The surface this nanobody covers is mostly helical and rich in acidic side chains, with small hydrophobic patches among them. It belongs to a ribbon-helix-helix domain protein from Eubacteriales, the antitoxin component of a toxin-antitoxin system.

Target sequence: MVKDAYDMFFKNISMQFHDDSLVNALVEDAEELAKYGEKRVALENFLENVLANEVTISKEAVTLAEKAFSDAPNDYDIEIINELKKTDVT

Starting nanobody: QVQLVESGGGLVQAGGSLRLSCAASGRTYTFHSYGWFRQAPGKEREFVAVVERVFGDTDYAHSVKGRFTISRDNAKNTVYLQMNSLKPEDTAVYYCAVSLYRRDDYDFDYWGQGTQVTVSS

Predicted structure:
Amino acid sequence: MVKDAYDMFFKNISMQFHDDSLVNALVEDAEELAKYGEKRVALENFLENVLANEVTISKEAVTLAEKAFSDAPNDYDIEIINELKKTDVT
Amino acid sequence: QVQLVESGGGLVQAGGSLRLSCAASGRTYTFHSYGWFRQAPGKEREFVAVVERVFGDTDYAHSVKGRFTISRDNAKNTVYLQMNSLKPEDTAVYYCAVSLYRRDDYDFDYWGQGTQVTVSS
């Protein structure tokens, strides 16, 4: 996983959602997963929860997430990115 | 934490149907999938069905495929198991479970207390 893009993604999320208790809880859970596992799993989990909770993230955030996955693409992560592109309105 | 409460169990005649429900509460916006498991007296707990929360992909144990249907209602944080064509060998305590992230095993993170299903001949 491209780690600079991962870090920029969560910085973008933090800037957009700094007062959002739902998104802050999702970020905390992703950070916990990254501590005990791979950052790819943490990013997957965060994005799944974004989709399930109908959170709208920016086009820049979607692009950063796509870049973060780009060094080892798989069908599941591609499906997540494609679904995010359908709901991206900012 | 996530709390899970199953309902809909009971006594039914062979060939009948039951619908199990499981309501999740607590931190419900951070889990990946729901599962149903069952345990008959004197046997190990076994996988029954799983559904992904976001994309809705499902899988079933071979013994229930075609008879049982797992579904979810994300707005209610609730998973269902529709059980048709019930057989005496389906008699068990049925457990709802959730997994916090995508994984390739069935070692789920949170479990309900279970609901008894009894199928009489």

Nothing here is measured in a lab: both the structures and the effects of mutations are computed predictions. Each variant is made from the best design so far, the incumbent. Numbering runs sequentially along each chain and follows no antibody scheme. Target residues are marked as such, and all others belong to the binder, whose binding loops are CDR1, CDR2 and CDR3.

## R27Q and Y101P

What happens when R27Q in CDR1 is paired with Y101P in CDR3? R27 forms a salt bridge with target D29, and Y101 rests against target L33.

The pair is computed to be unfavorable, and the nanobody can no longer be placed with confidence. Either the lost charge or proline's constraint on the backbone could be responsible.

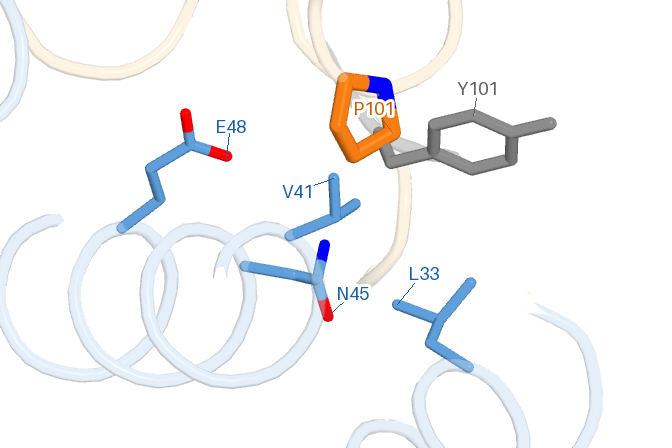
Y101P beside target L33, V41, N45 and E48, with the old side chain in gray, the new one in orange and target residues in blue. Only one of the repeated predictions is pictured each time, with dashes for its possible hydrogen bonds; some don't hold up in repeat predictions, and the text doesn't count them.

## H32L

How does H32L fare in CDR1, where histidine lies against target E48 and hydrogen bonds to it?

The calculation disfavors it, and no reliable complex emerges. Leucine's side chain cannot form hydrogen bonds, so it may leave the target's carboxylate covered but without a partner.

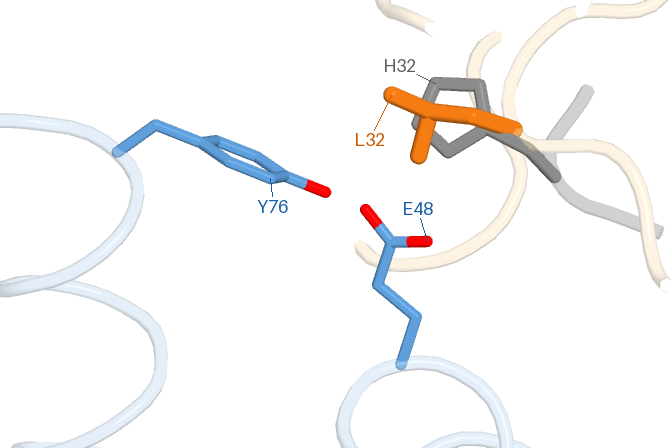
H32L with target E48 and Y76.

## R53V and D57R

What do R53V and D57R do together in CDR2? R53 hydrogen bonds to target N49 and touches target A52, while D57 has no consistent partner on the target.

This variant is expected to be a much stronger binder and becomes the incumbent. V53 makes no lasting contact, but R57 forms a salt bridge with target E79. In CDR1, Y29 now meets target D29, and T30 gains a backbone hydrogen bond to target N49 and contact with target A52. Replacing an acid with a base plausibly suits this acidic surface, though either mutation could contribute.

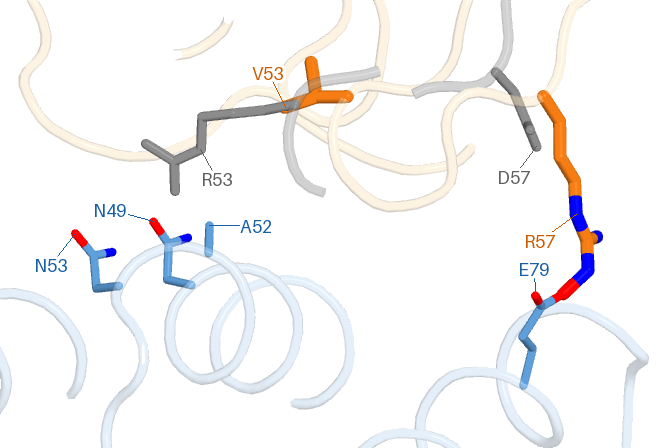
R53V and D57R with target N49, A52, N53 and E79.

## E52R and F55Y

How does CDR2 respond to E52R with F55Y? E52 touches target Y76, and F55 sits among target Y76, E79, I80 and E83.

The combination is strongly disfavored by the calculation, leaving no trustworthy arrangement to inspect. Arginine's length and reversed charge may disturb the loop, or tyrosine's hydroxyl may not fit where phenylalanine does.

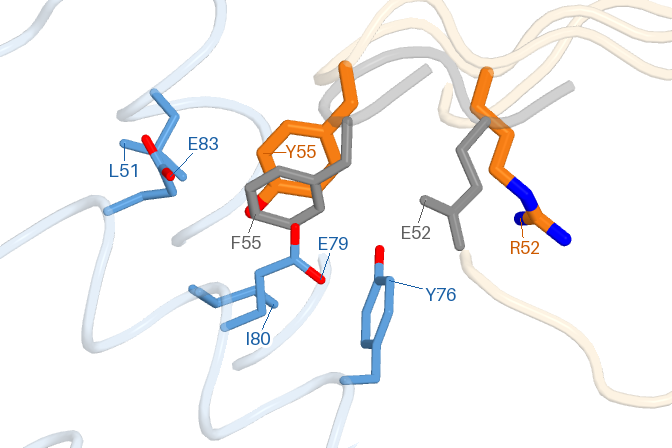
F55Y and E52R among target L51, Y76, E79, I80 and E83.

## R27W and Y101F

What comes of combining R27W and Y101F? In the incumbent, R27 pairs with target D29, and Y101 reaches target L33, V41 and N45.

A much weaker binder is expected. W27 finds no stable contact, and F101 keeps only target V41. Losing the salt bridge is a likely cost, but it cannot be separated from losing the tyrosine hydroxyl.

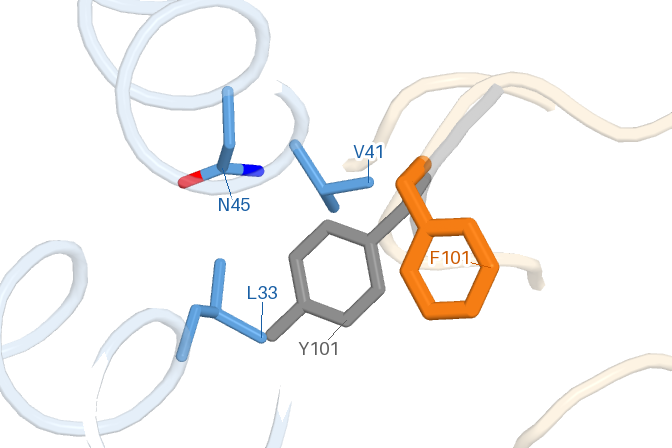
Y101F with target L33, V41 and N45.

## Y29N

What does Y29N change in CDR1, where the tyrosine lies across target L26, D29 and N49?

The mutation is computed to be unfavorable. N29 touches target D29 and hydrogen bonds to it but gives up the other neighbors, while Y101 loses target L33 and N45. The new hydrogen bond apparently does not repay the surface that the ring covers.

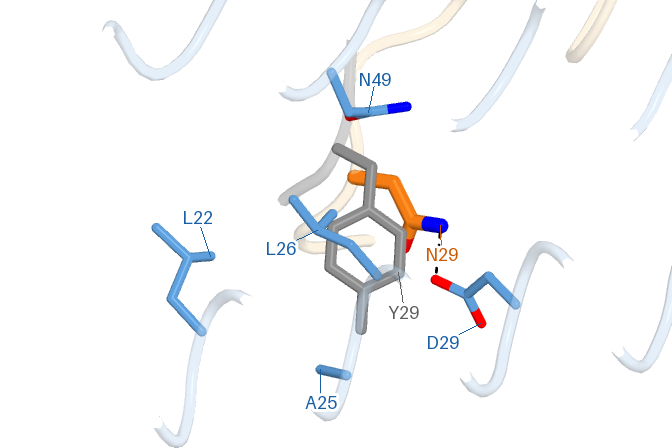
Y29N with target L22, A25, L26, D29 and N49.

## R102K

Does R102K, which exchanges one base for another, make a difference in CDR3? R102 forms a salt bridge with target E44 and leans on target Y76, close to the like charge of target R40.

The lysine variant is expected to be a weaker binder. K102 retains target Y76 but not the salt bridge, and Y101 slips off target N45. Positive charge alone seems insufficient to keep this position engaged with target E44.

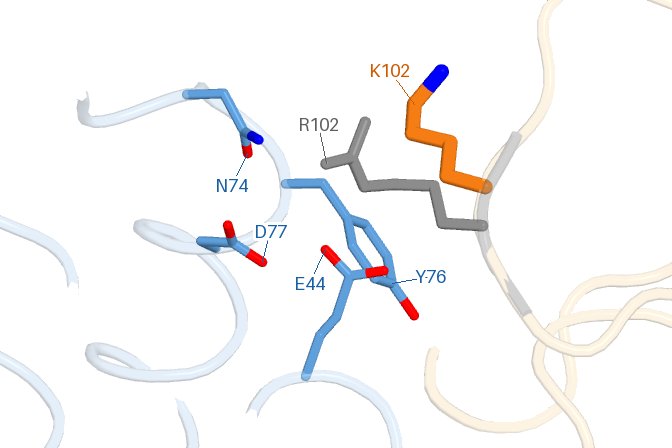
R102K with target E44, N74, Y76 and D77.

## T30A and Y101I

What if two side chains shrink, through T30A and Y101I? T30 contacts target N49 and A52, with a backbone hydrogen bond to the former. Y101 spans target L33, V41 and N45.

The calculation disfavors the pair. A30 only grazes target N49, A52 and N53, I101 holds just target L33, and Y29 loses target D29. Thinner contact along both loops probably explains the result.

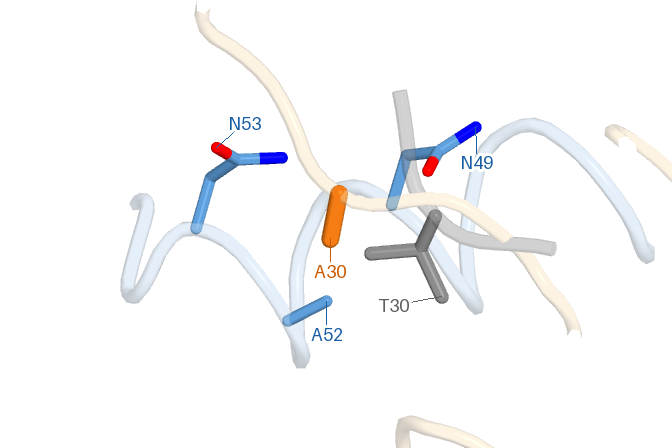
T30A with target N49, A52 and N53.

## R57D

What happens when R57D restores the original aspartate while V53 stays? The arginine being replaced pairs with target E79.

The reversal is computed to be unfavorable. D57 has no regular partner, and the salt bridge from R27 to target D29 disappears too. This isolates a contribution from R57, most likely its attraction to target E79.

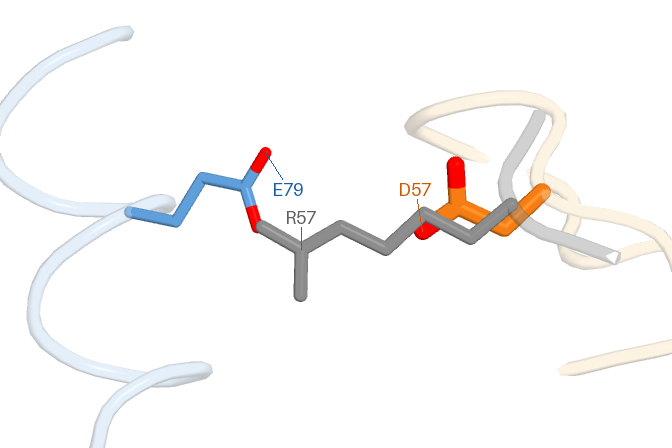
R57D beside target E79.

## Y29F and L100R

How do Y29F and L100R fare together? Y29 touches target L26, D29 and N49, while L100 in CDR3 makes a backbone hydrogen bond to target N45.

The computed effect is about neutral, so the incumbent stays. F29 lies against target A25, L26 and D29. R100 keeps the backbone bond and adds salt bridges to target D29 and E32. Exposed salt bridges compete with water and may add little, or the two mutations may offset each other.

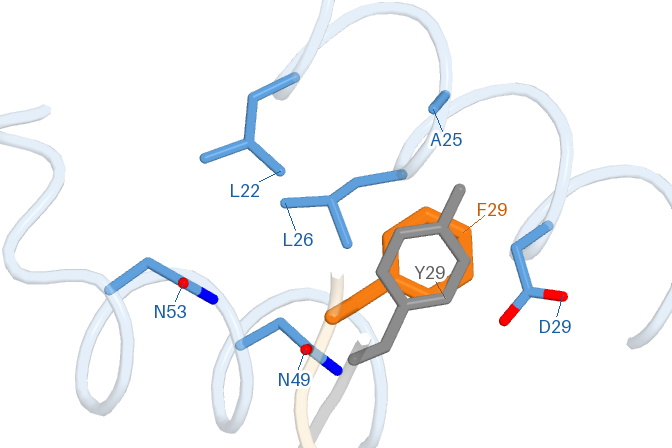
Y29F with target residues including A25, L26, D29 and N49.

## R57K and Y101W

What is the effect of R57K with Y101W? R57 bridges to target E79, and Y101 contacts target L33, V41 and N45.

This variant is expected to bind more weakly. K57 does not hold the salt bridge, and W101 keeps target L33 and V41 but not N45. Lysine may lack the reach of arginine, although the bulkier ring could also matter.

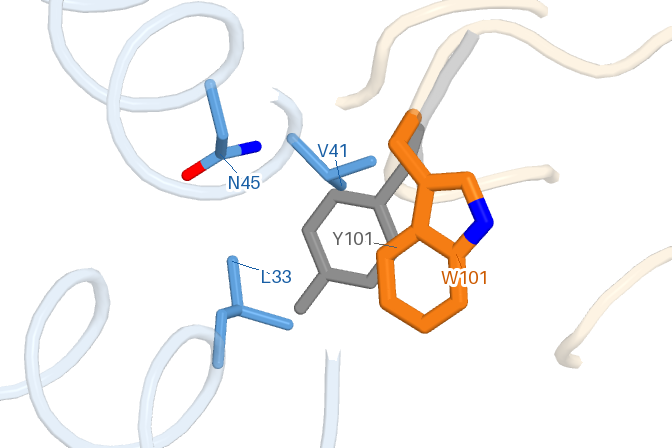
Y101W with target L33, V41 and N45.

## H32W

How does the interface take a larger ring with H32W? In the incumbent, H32 hydrogen bonds to target E48 and Y76 and also rests against that tyrosine.

The mutation is computed to be highly unfavorable, and the binder's placement becomes uncertain. Taken with H32L, this suggests a site suited to a compact, polar side chain.

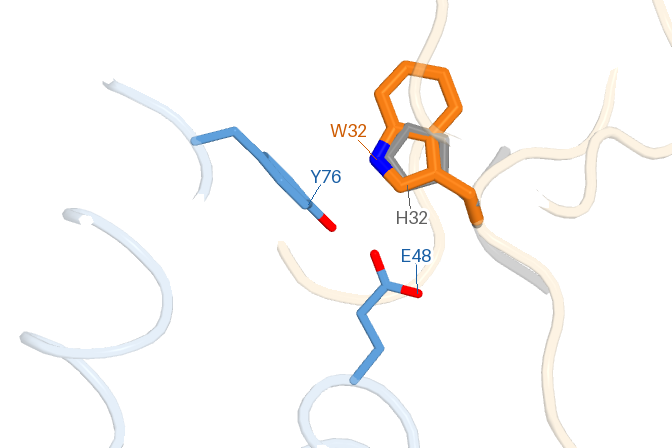
H32W with target E48 and Y76.

## E52D

Does it matter if E52D shortens the glutamate that touches target Y76 by one carbon?

The calculation disfavors it heavily. D52 falls out of contact, H32 stops resting on target Y76, and contacts shift around Y29 and T30. Since the charge is unchanged, glutamate's particular length and shape probably help seat this region.

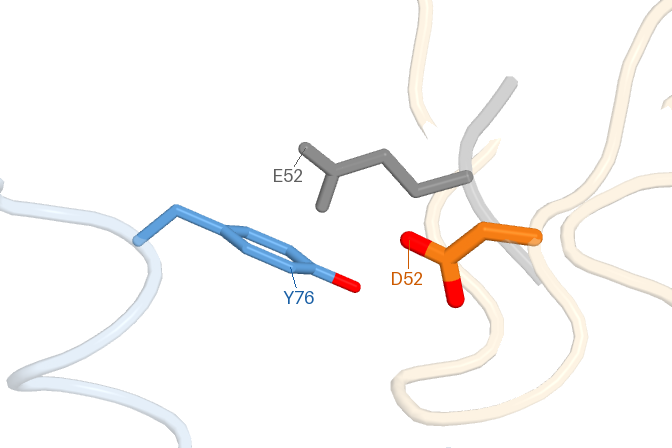
E52D beside target Y76.

## V54I and R102D

What follows from V54I in CDR2 combined with R102D? V54 sits against target E48 and L51. R102 pairs with target E44, touches target Y76 and lies near target R40.

The pair is favored by the calculation and passes into a new incumbent. I54 extends to target I80 while keeping valine's contacts. D102 stays on target Y76 and makes a backbone hydrogen bond to target E44. R27 and T30 gain hydrogen bonds to target N45, as Y101 lets go of target L33 and N45. Fuller hydrophobic packing and relief of repulsion from target R40 are both plausible, and neither mutation can take sole credit.

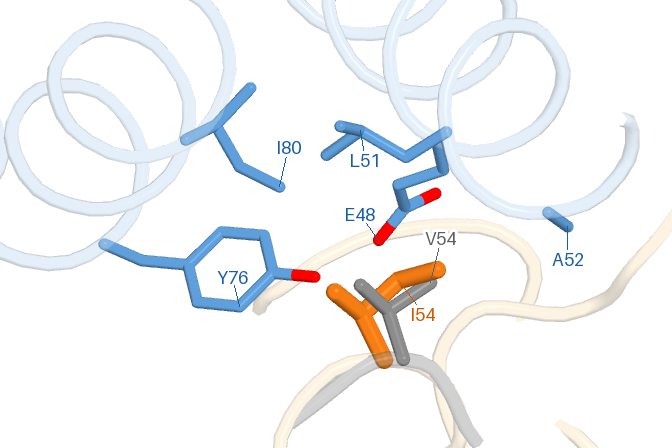
V54I with target E48, L51, A52, Y76 and I80.

## Y29L

How does Y29L fare, given that the tyrosine now covers target A25, L26 and D29?

The result is expected to be a far weaker binder. L29 retains target L26 and D29 but misses target A25, and T30 loses target E48. As with asparagine, the likely shortfall is the absence of a broad, flat ring against the helix.

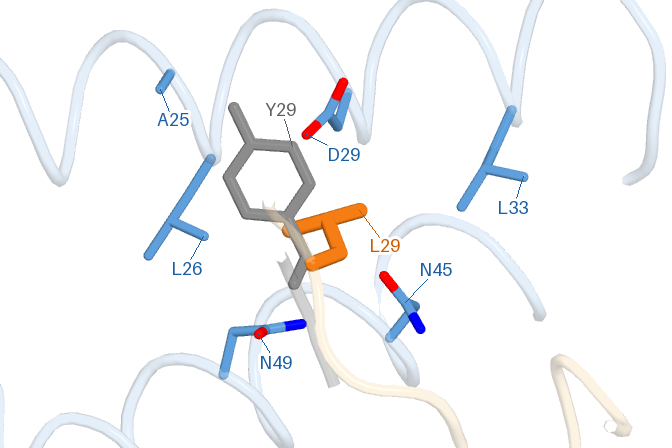
Y29L with target residues including A25, L26 and D29.

## Y29L and Y101W

What if Y29L comes with Y101W? Y29 covers target A25, L26 and D29, while Y101 now touches only target V41.

This combination is computed to be very unfavorable. L29 meets target D29 and N45, W101 still reaches only target V41, and R27 loses its hydrogen bond to target N45. Tryptophan appears to offer nothing that makes up for the missing ring in CDR1.

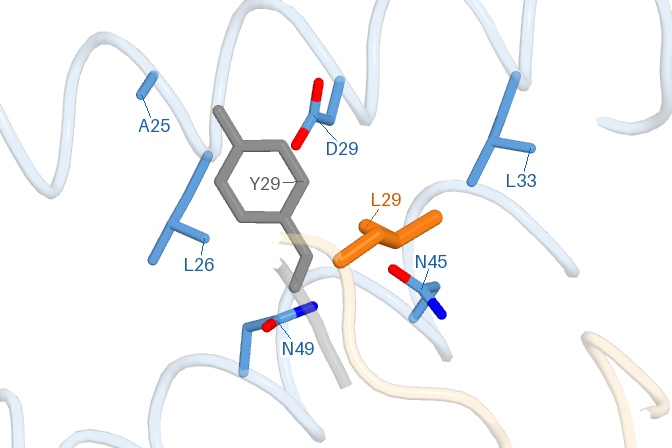
Y29L in the double variant, with target A25, L26, D29, L33, N45 and N49.

## I54L

What does moving a methyl branch do, as in I54L? The isoleucine nestles among target E48, L51 and I80.

Leucine is sharply disfavored by the calculation. L54 keeps only target L51, R27 and T30 lose their hydrogen bonds to target N45, and D102 sits near the like charge of target E44. Valine and isoleucine both branch next to the backbone, and that shape may help position the wider interface.

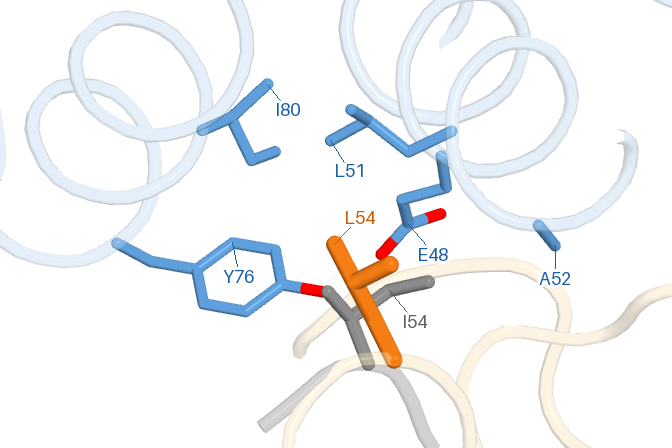
I54L with target E48, L51, A52, Y76 and I80.

## Y101R

What happens when Y101R puts a positive charge in place of a ring whose only contact is target V41?

The mutation is computed to be favorable and is carried forward. R101 preserves the contact with target V41 and adds a salt bridge to target E38, in a loop. Arginine's hydrocarbon stem probably stands in for the ring while its tip reaches the acid.

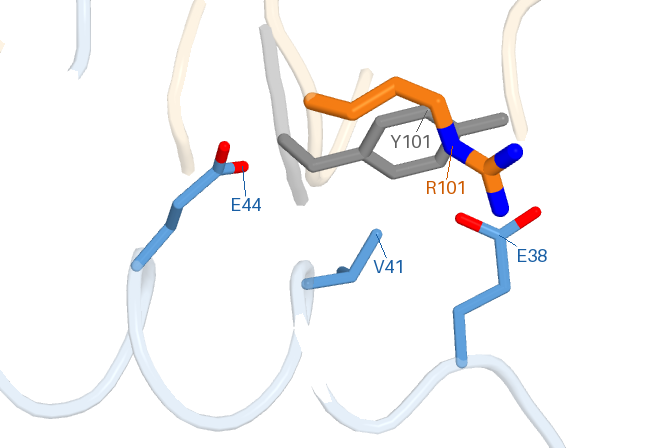
Y101R with target E38, V41 and E44.

## What this target wants

The best design overall carries R53V, V54I, D57R, Y101R and R102D. Its interface is predicted with confidence, and it is expected to be a much stronger binder than the starting nanobody.

Final sequence: QVQLVESGGGLVQAGGSLRLSCAASGRTYTFHSYGWFRQAPGKEREFVAVVEVIFGRTDYAHSVKGRFTISRDNAKNTVYLQMNSLKPEDTAVYYCAVSLRDRDDYDFDYWGQGTQVTVSS

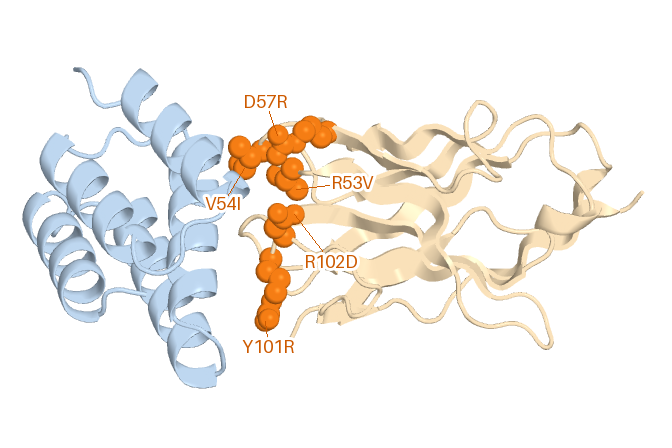
The final complex, with the target in pale blue, the binder in pale orange and the side chains that differ from the start as orange spheres.

The predictions favor arginines that reach particular acids: R27 to target D29, R57 to target E79 and R101 to target E38. Single mutations support the last two. Positive charge is no general recipe, however, since the variant with L100R gains salt bridges without improving and the best design has aspartate at position 102.

Elsewhere they favor a close fit. Binder position 54 suits a beta-branched hydrophobic residue, with isoleucine reaching target L51 and I80, and neighboring F55 covers target Y76, E79, I80 and E83. Position 29 appears to need an aromatic ring. Histidine at 32 and glutamate at 52 are preferred over the replacements tried, while T30 supplies backbone hydrogen bonds to target N45 and N49.

The predictions argue against leucine or asparagine at binder position 29, leucine or tryptophan at 32, and aspartate at 57. They also caution against assuming that similar side chains are interchangeable: R102K is computed to be unfavorable, and E52D and I54L strongly so.